A leucine at the end of a helix, just before a glycine-led loop, is a landmark of this site on bacterial phosphoenolpyruvate–glycerone phosphotransferase. A 64-residue minibinder faces the site with two helices. All structures and outcomes here come from computer prediction, and none from experiment.

Target sequence: MSNSFKATAGGDMVRSVIKTIQANKEYLSEIDGLIGDGDHGINMNKGFTMTEERLRSETDIPLAKALKTLGRVLLMEIGGSMGPLYGTFFIEMSKQCDGKDEIDATTFASMLKAAIAGINSLGNAKVGDKTLMDTLIPAQEAFNVALEDDKPFAEALNDLKAAAEAGKESTRDLVAKIGRASRLGERSRGVLDAGATSCNLILQSMADSMLGLLA

Starting binder: GISPENRRKYRRLVMHVFRLFGSGDEVVRKLEEFLVAFFGVEPDDAKAIVALGREAYLAEVAAQ

That leucine, target Leu122, touches binder Leu13 on the first helix and Phe34 on the second. Each candidate makes one substitution in the parent, the best binder so far.

## Candidate 1: position 37

Changing alanine 37 to glycine scores below the parent. The alanine, on the binder's second helix, rests against target Gly80, while the variant has no reliable predicted placement. Glycine may cost both a small contact and some helix stability.

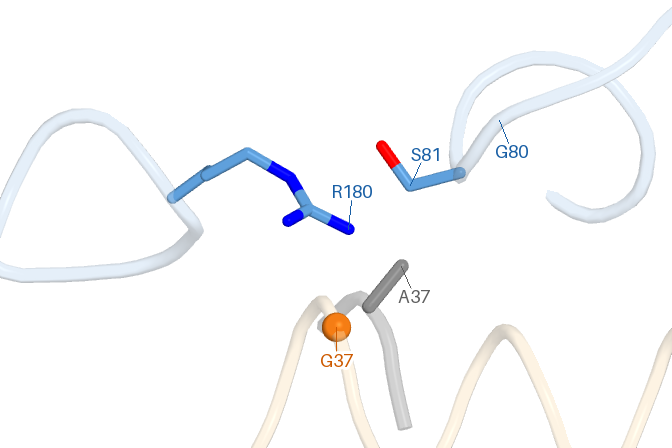
Alanine 37 to glycine near target Gly80 and Ser81, with old side chains in gray, new in orange and target residues in blue. Throughout, dashed lines are the polar contacts of just the one model drawn; a bond that most other predictions lack is treated as absent in the text.

## Candidate 2: position 30

Lysine 30 to glutamate scores far below the parent. This second-helix lysine lies against target Leu75 and Met76 and hydrogen-bonds to the Met76 backbone. The variant's placement is uncertain, but a negative charge may be unwelcome near backbone carbonyl oxygens.

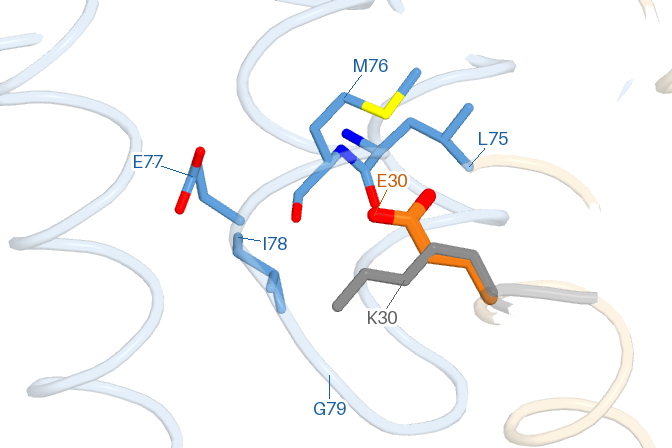
Lysine 30 to glutamate, laid onto the parent's pose, beside target Leu75, Met76 and Glu77.

## Candidate 3: position 16

With histidine 16 to threonine, the design scores below the parent. From the first helix, histidine hydrogen-bonds to target Glu92 and touches Ser121. Threonine is probably too short to bridge them, though there is no dependable structure to check.

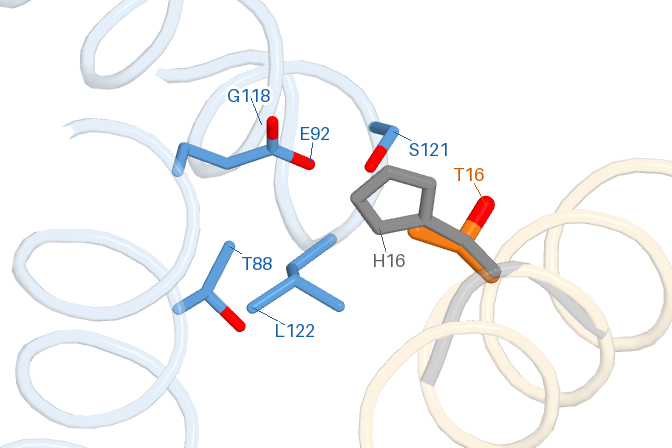
Histidine 16 to threonine near target Glu92 and Ser121.

## Candidate 4: position 38

Phenylalanine 38 to aspartate scores below the parent. The ring, late in the second helix, contacts target Ser81 and Ile178. The variant cannot be placed with confidence, and a short, charged group is plausibly a poor partner for isoleucine.

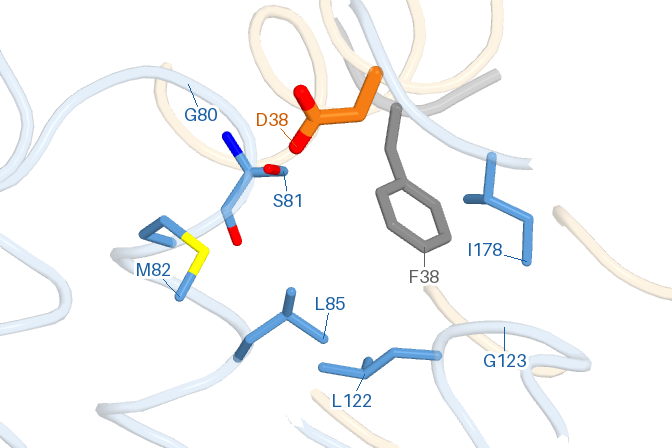
Phenylalanine 38 to aspartate, laid onto the parent's pose, near target Ser81, Leu85 and Ile178.

## Candidate 5: position 38

Phenylalanine 38 to tyrosine scores far above the parent. Tyrosine keeps the contacts with target Ser81 and Ile178 and adds Leu85 and Gly123. The ring appears to settle more fully between the target's helix and loops, with no hydrogen bond evident for its hydroxyl. Tyr38 is carried forward.

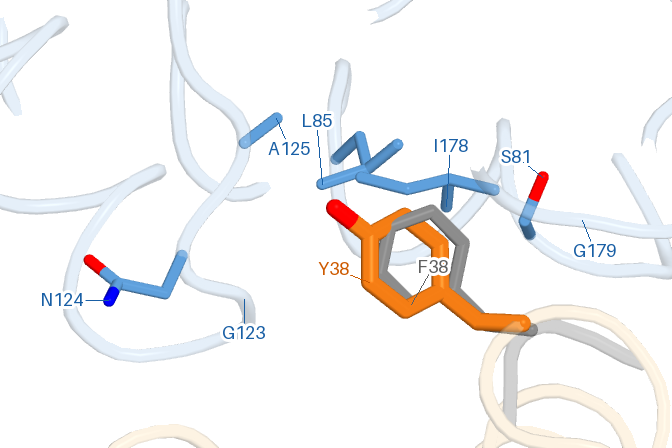
Phenylalanine 38 to tyrosine among target Ser81, Leu85, Gly123 and Ile178.

## Candidate 6: position 39

Changing phenylalanine 39 to histidine scores above the parent. This second-helix phenylalanine only grazes target Leu122 and Gly123, whereas histidine hydrogen-bonds to the Leu122 backbone. A polar ring likely suits a helix end, where backbone groups often lack partners. His39 joins Tyr38 in the parent.

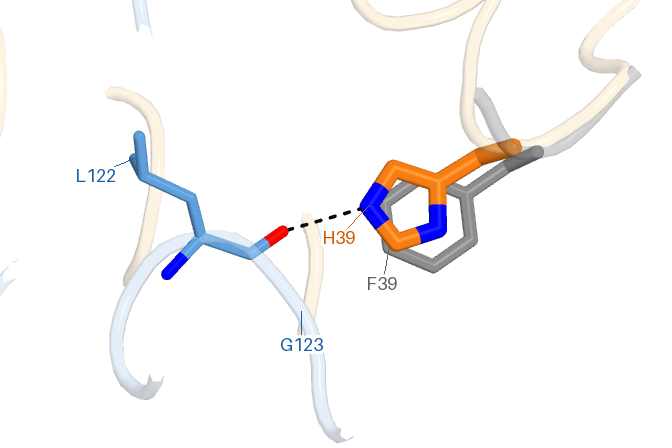
Phenylalanine 39 to histidine beside target Leu122 and Gly123.

## Candidate 7: position 38

Tyrosine 38 to arginine scores far below the parent. Arginine still reaches target Ser81 and Ile178 but gives up Leu85 and Gly123. A flexible, charged chain seems to fill this partly nonpolar space less well than an aromatic ring.

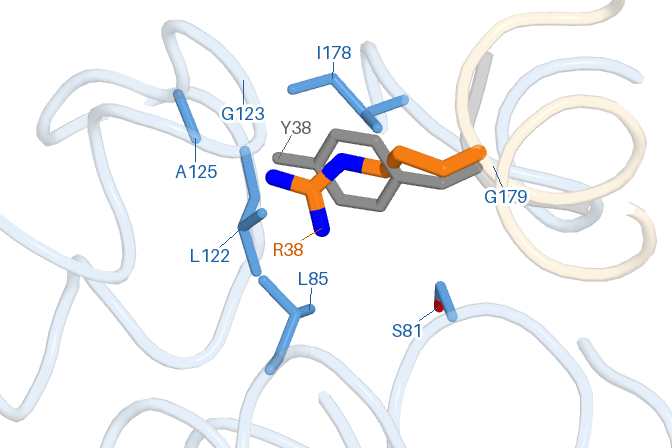
Tyrosine 38 to arginine among target Ser81, Leu85, Gly123 and Ile178.

## Candidate 8: position 26

Glutamate 26 to arginine scores about level with the parent. Both second-helix side chains touch target Met76, and arginine adds a salt bridge to Glu77. Competition from water may leave that ion pair worth little. The parent keeps Glu26.

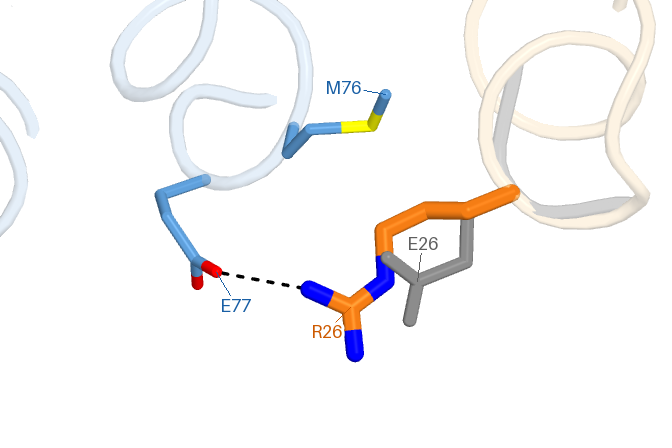
Glutamate 26 to arginine beside target Met76 and Glu77.

## Candidate 9: position 37

With alanine 37 to arginine, the design scores far below the parent. Contact with target Gly80 persists. Elsewhere, binder Lys30 gains a hydrogen bond to the target's Ile78 backbone, and binder Val27 loses touch with target Leu75. These small shifts do not clearly explain so large a drop.

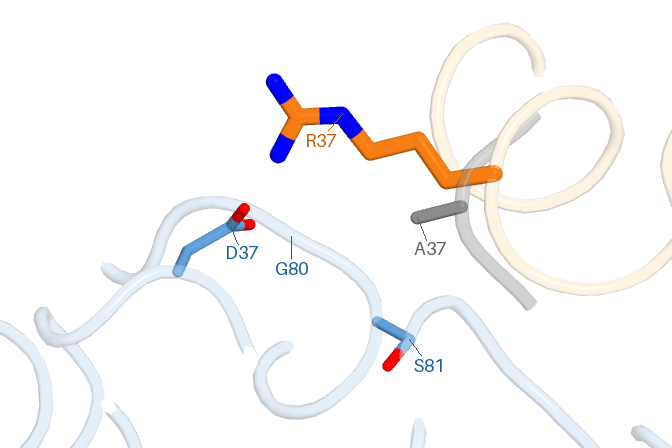
Alanine 37 to arginine near the target's Asp37, Gly80 and Ser81.

## Candidate 10: position 13

Leucine 13 to phenylalanine scores far below the parent. The leucine sits against target Leu122, and the variant yields no trustworthy arrangement of the two chains. One inference is that the larger, rigid ring crowds the first helix away from the target.

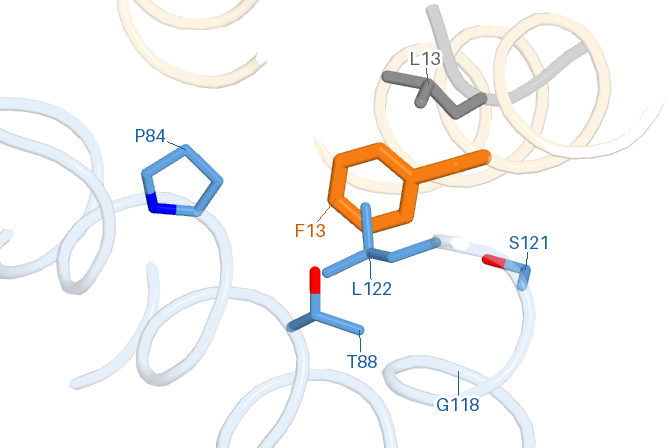
Leucine 13 to phenylalanine near target Ser121 and Leu122.

## Candidate 11: position 30

Changing lysine 30 to valine leaves the score about the same. In this parent, lysine contacts target Leu75 and Met76. Valine contacts Leu75 and Pro84, while binder Leu20 loses target Thr88. Nonpolar contact apparently suffices, so glutamate's earlier drop more likely reflects its negative charge than the loss of a positive one. Lys30 stays.

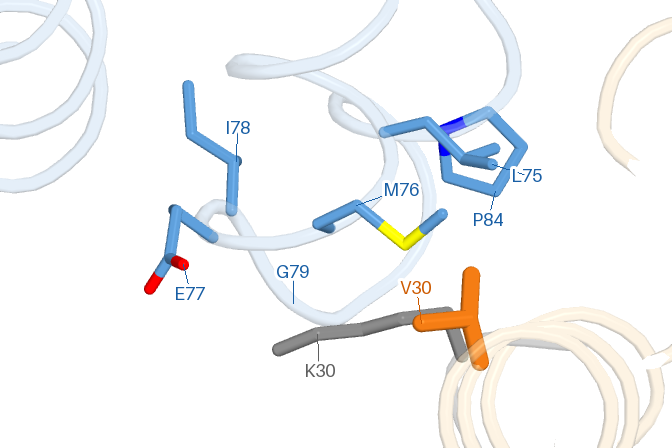
Lysine 30 to valine near target Leu75, Met76 and Pro84.

## Candidate 12: position 37

Alanine 37 to leucine scores on a par with the parent and is not kept. Leucine also touches target Gly80, and binder Lys30 and Glu33 gain hydrogen bonds to the target backbone at Ile78 and Gly80, respectively. Since some bulk is tolerated, arginine's problem may be its charge or length.

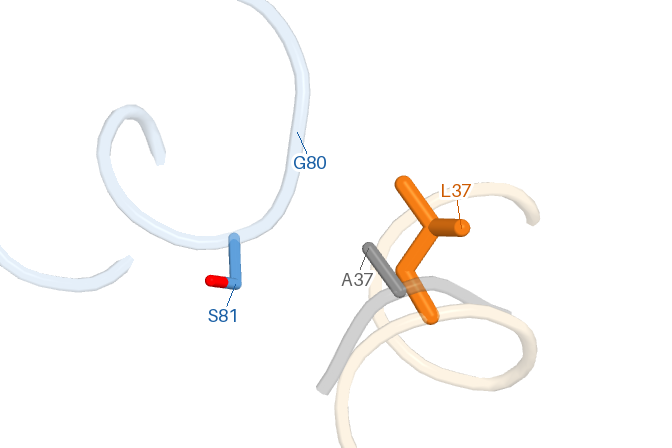
Alanine 37 to leucine beside target Gly80 and Ser81.

## Candidate 13: position 34

Phenylalanine 34 to methionine scores far below the parent. Both touch target Ser81, Pro84, Leu85 and Leu122. Binder Ala37 loses target Gly80, while binder Lys30 gains a hydrogen bond to the target's Ile78 backbone. The contacts alone explain little, but a thin, flexible chain may cover this patch less snugly than a flat ring.

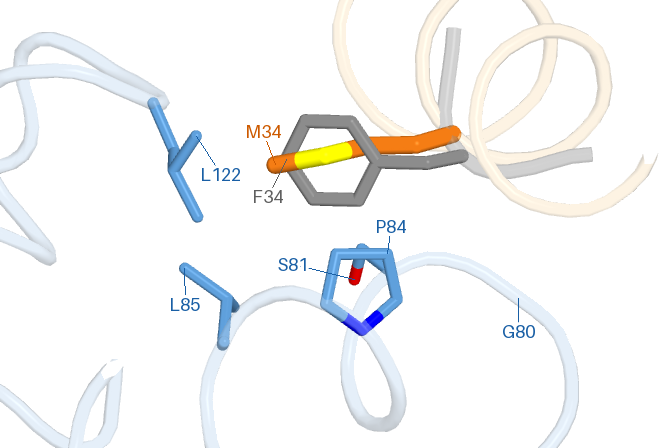
Phenylalanine 34 to methionine among target Ser81, Pro84, Leu85 and Leu122.

## Candidate 14: position 21

With phenylalanine 21 to lysine, the score falls far below the parent's. This first-helix ring nestles among target Arg72, Leu75, Gly87, Thr88 and Ile91. No reliable placement emerges for the variant, which would presumably push a positive charge into a largely nonpolar patch beside an arginine.

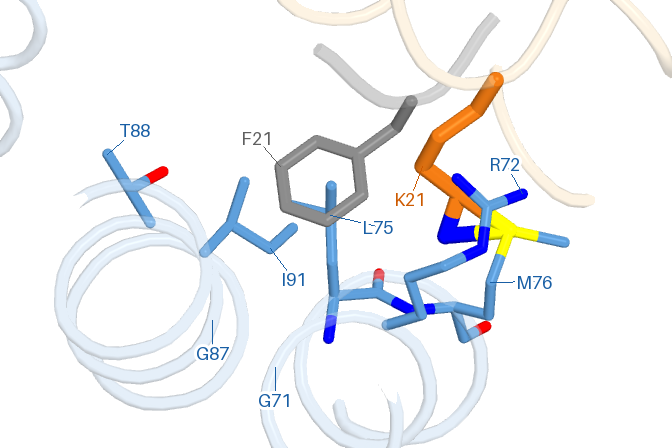
Phenylalanine 21 to lysine among target Arg72, Leu75, Gly87, Thr88 and Ile91.

## Candidate 15: position 13

Leucine 13 to alanine scores above the parent. Alanine still touches target Leu122, and its backbone now hydrogen-bonds to that of target Ser121. Binder His16 loses a hydrogen bond to Ser121 but gains contact with target Gly118 and Leu122, and binder Val17 also reaches Leu122. The smaller side chain seems to let the helix draw closer, which fits the drop with phenylalanine. Ala13 is carried forward.

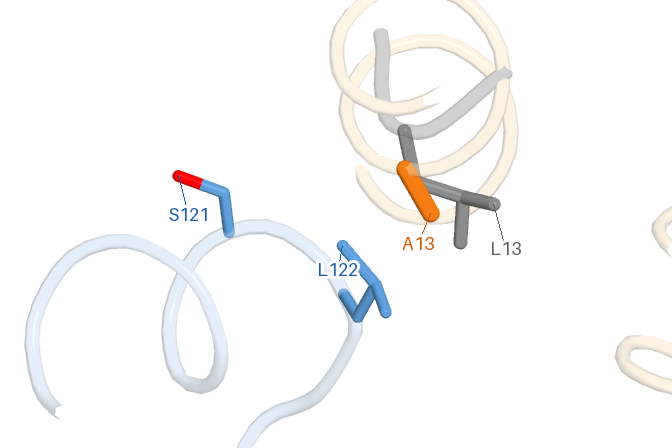
Leucine 13 to alanine beside target Ser121 and Leu122.

## Candidate 16: position 38

Tyrosine 38 to phenylalanine scores about even with the parent. Both rings contact target Ser81, Leu85, Gly123 and Ile178, with the same backbone hydrogen bonds to Ser81 and Gly179. Binder Lys30 adds a contact with target Gly79.

The hydroxyl is dispensable here despite tyrosine's large earlier gain. Perhaps Ala13 and His39 now help seat either ring, since a substitution's value can depend on the rest of the sequence. Tyr38 stays.

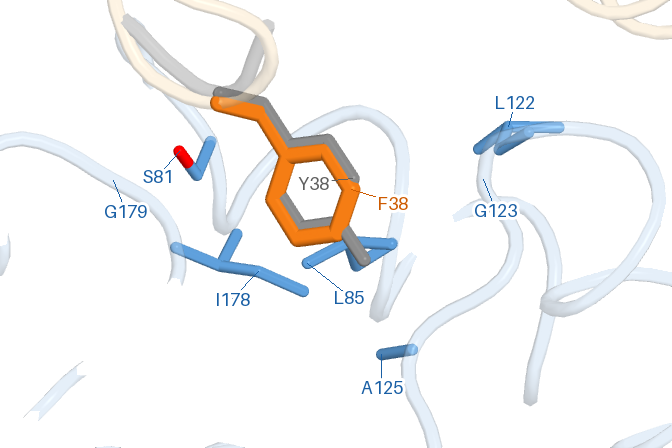
Tyrosine 38 to phenylalanine among target Ser81, Leu85, Ile178 and Gly179.

## Candidate 17: position 38

Tyrosine 38 to arginine, now alongside Ala13, scores below the parent. Arginine touches target Ser81 and Ile178 but loses Leu85, Gly123 and both backbone hydrogen bonds. Binder Ala13 also loses its bond to target Ser121, while binder His16 and Lys30 part from target Gly118 and Leu75, respectively. The ring may therefore help position both helices.

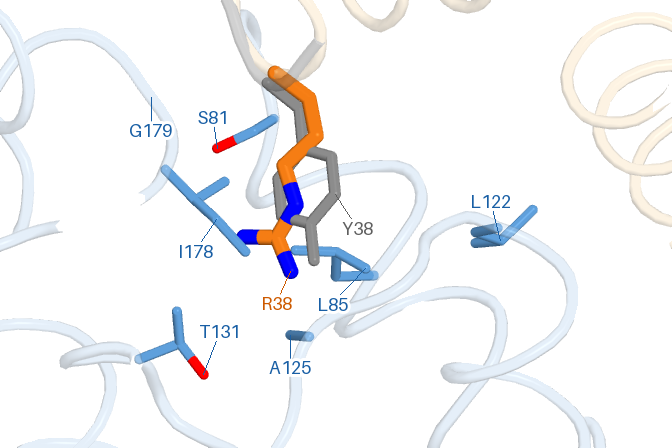
Tyrosine 38 to arginine near target Ser81, Leu85, Ile178 and Gly179.

## Candidate 18: position 33

Changing glutamate 33 to aspartate scores much like the parent. The second-helix glutamate only brushes target Gly79 and Gly80, and the shorter aspartate makes no lasting contact. Binder Lys30 trades its contact with target Leu75 for a hydrogen bond to the Met76 backbone. There seems to be little to lose at position 33, and Glu33 stays.

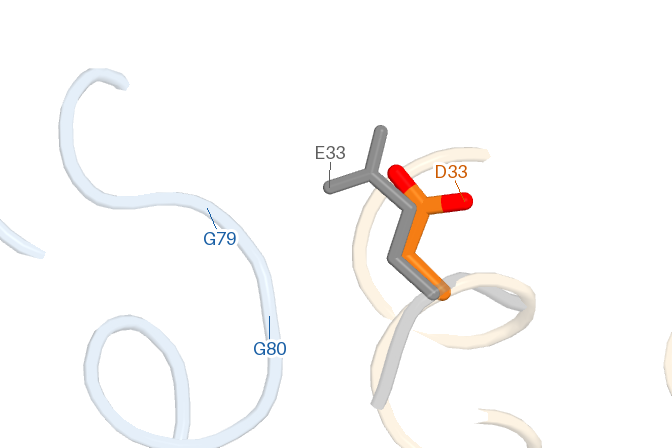
Glutamate 33 to aspartate near target Gly79 and Gly80.

## What this target wants

The best design is candidate 15, which combines leucine 13 to alanine, phenylalanine 38 to tyrosine and phenylalanine 39 to histidine. It scores far above the start, and its interface is predicted with confidence.

Final binder: GISPENRRKYRRAVMHVFRLFGSGDEVVRKLEEFLVAYHGVEPDDAKAIVALGREAYLAEVAAQ

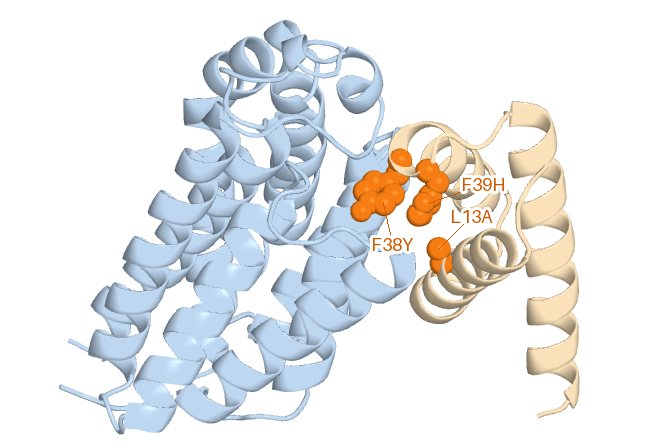
The final complex, with the target in pale blue, the binder in pale orange and side chains that differ from the start as orange spheres.

The predictions favor three aromatic anchors on the binder: Phe21 against target Leu75 and Ile91, Phe34 over target Pro84, Leu85 and Leu122, and a ring at 38 between target Ser81 and Ile178. Tyrosine is the safer choice at 38, although phenylalanine matches it in the final setting.

Around target Leu122, they favor a close approach with a few hydrogen bonds: a small binder residue at 13, His16 reaching target Glu92, and His39 meeting the target backbone. The binder has more freedom elsewhere, accepting arginine at 26, valine at 30, aspartate at 33 and leucine at 37, though none brings a gain.

The substitutions to avoid are charged residues at 21 or 38, methionine at 34, a bulky ring at 13, threonine at 16, glutamate at 30, and glycine or arginine at 37.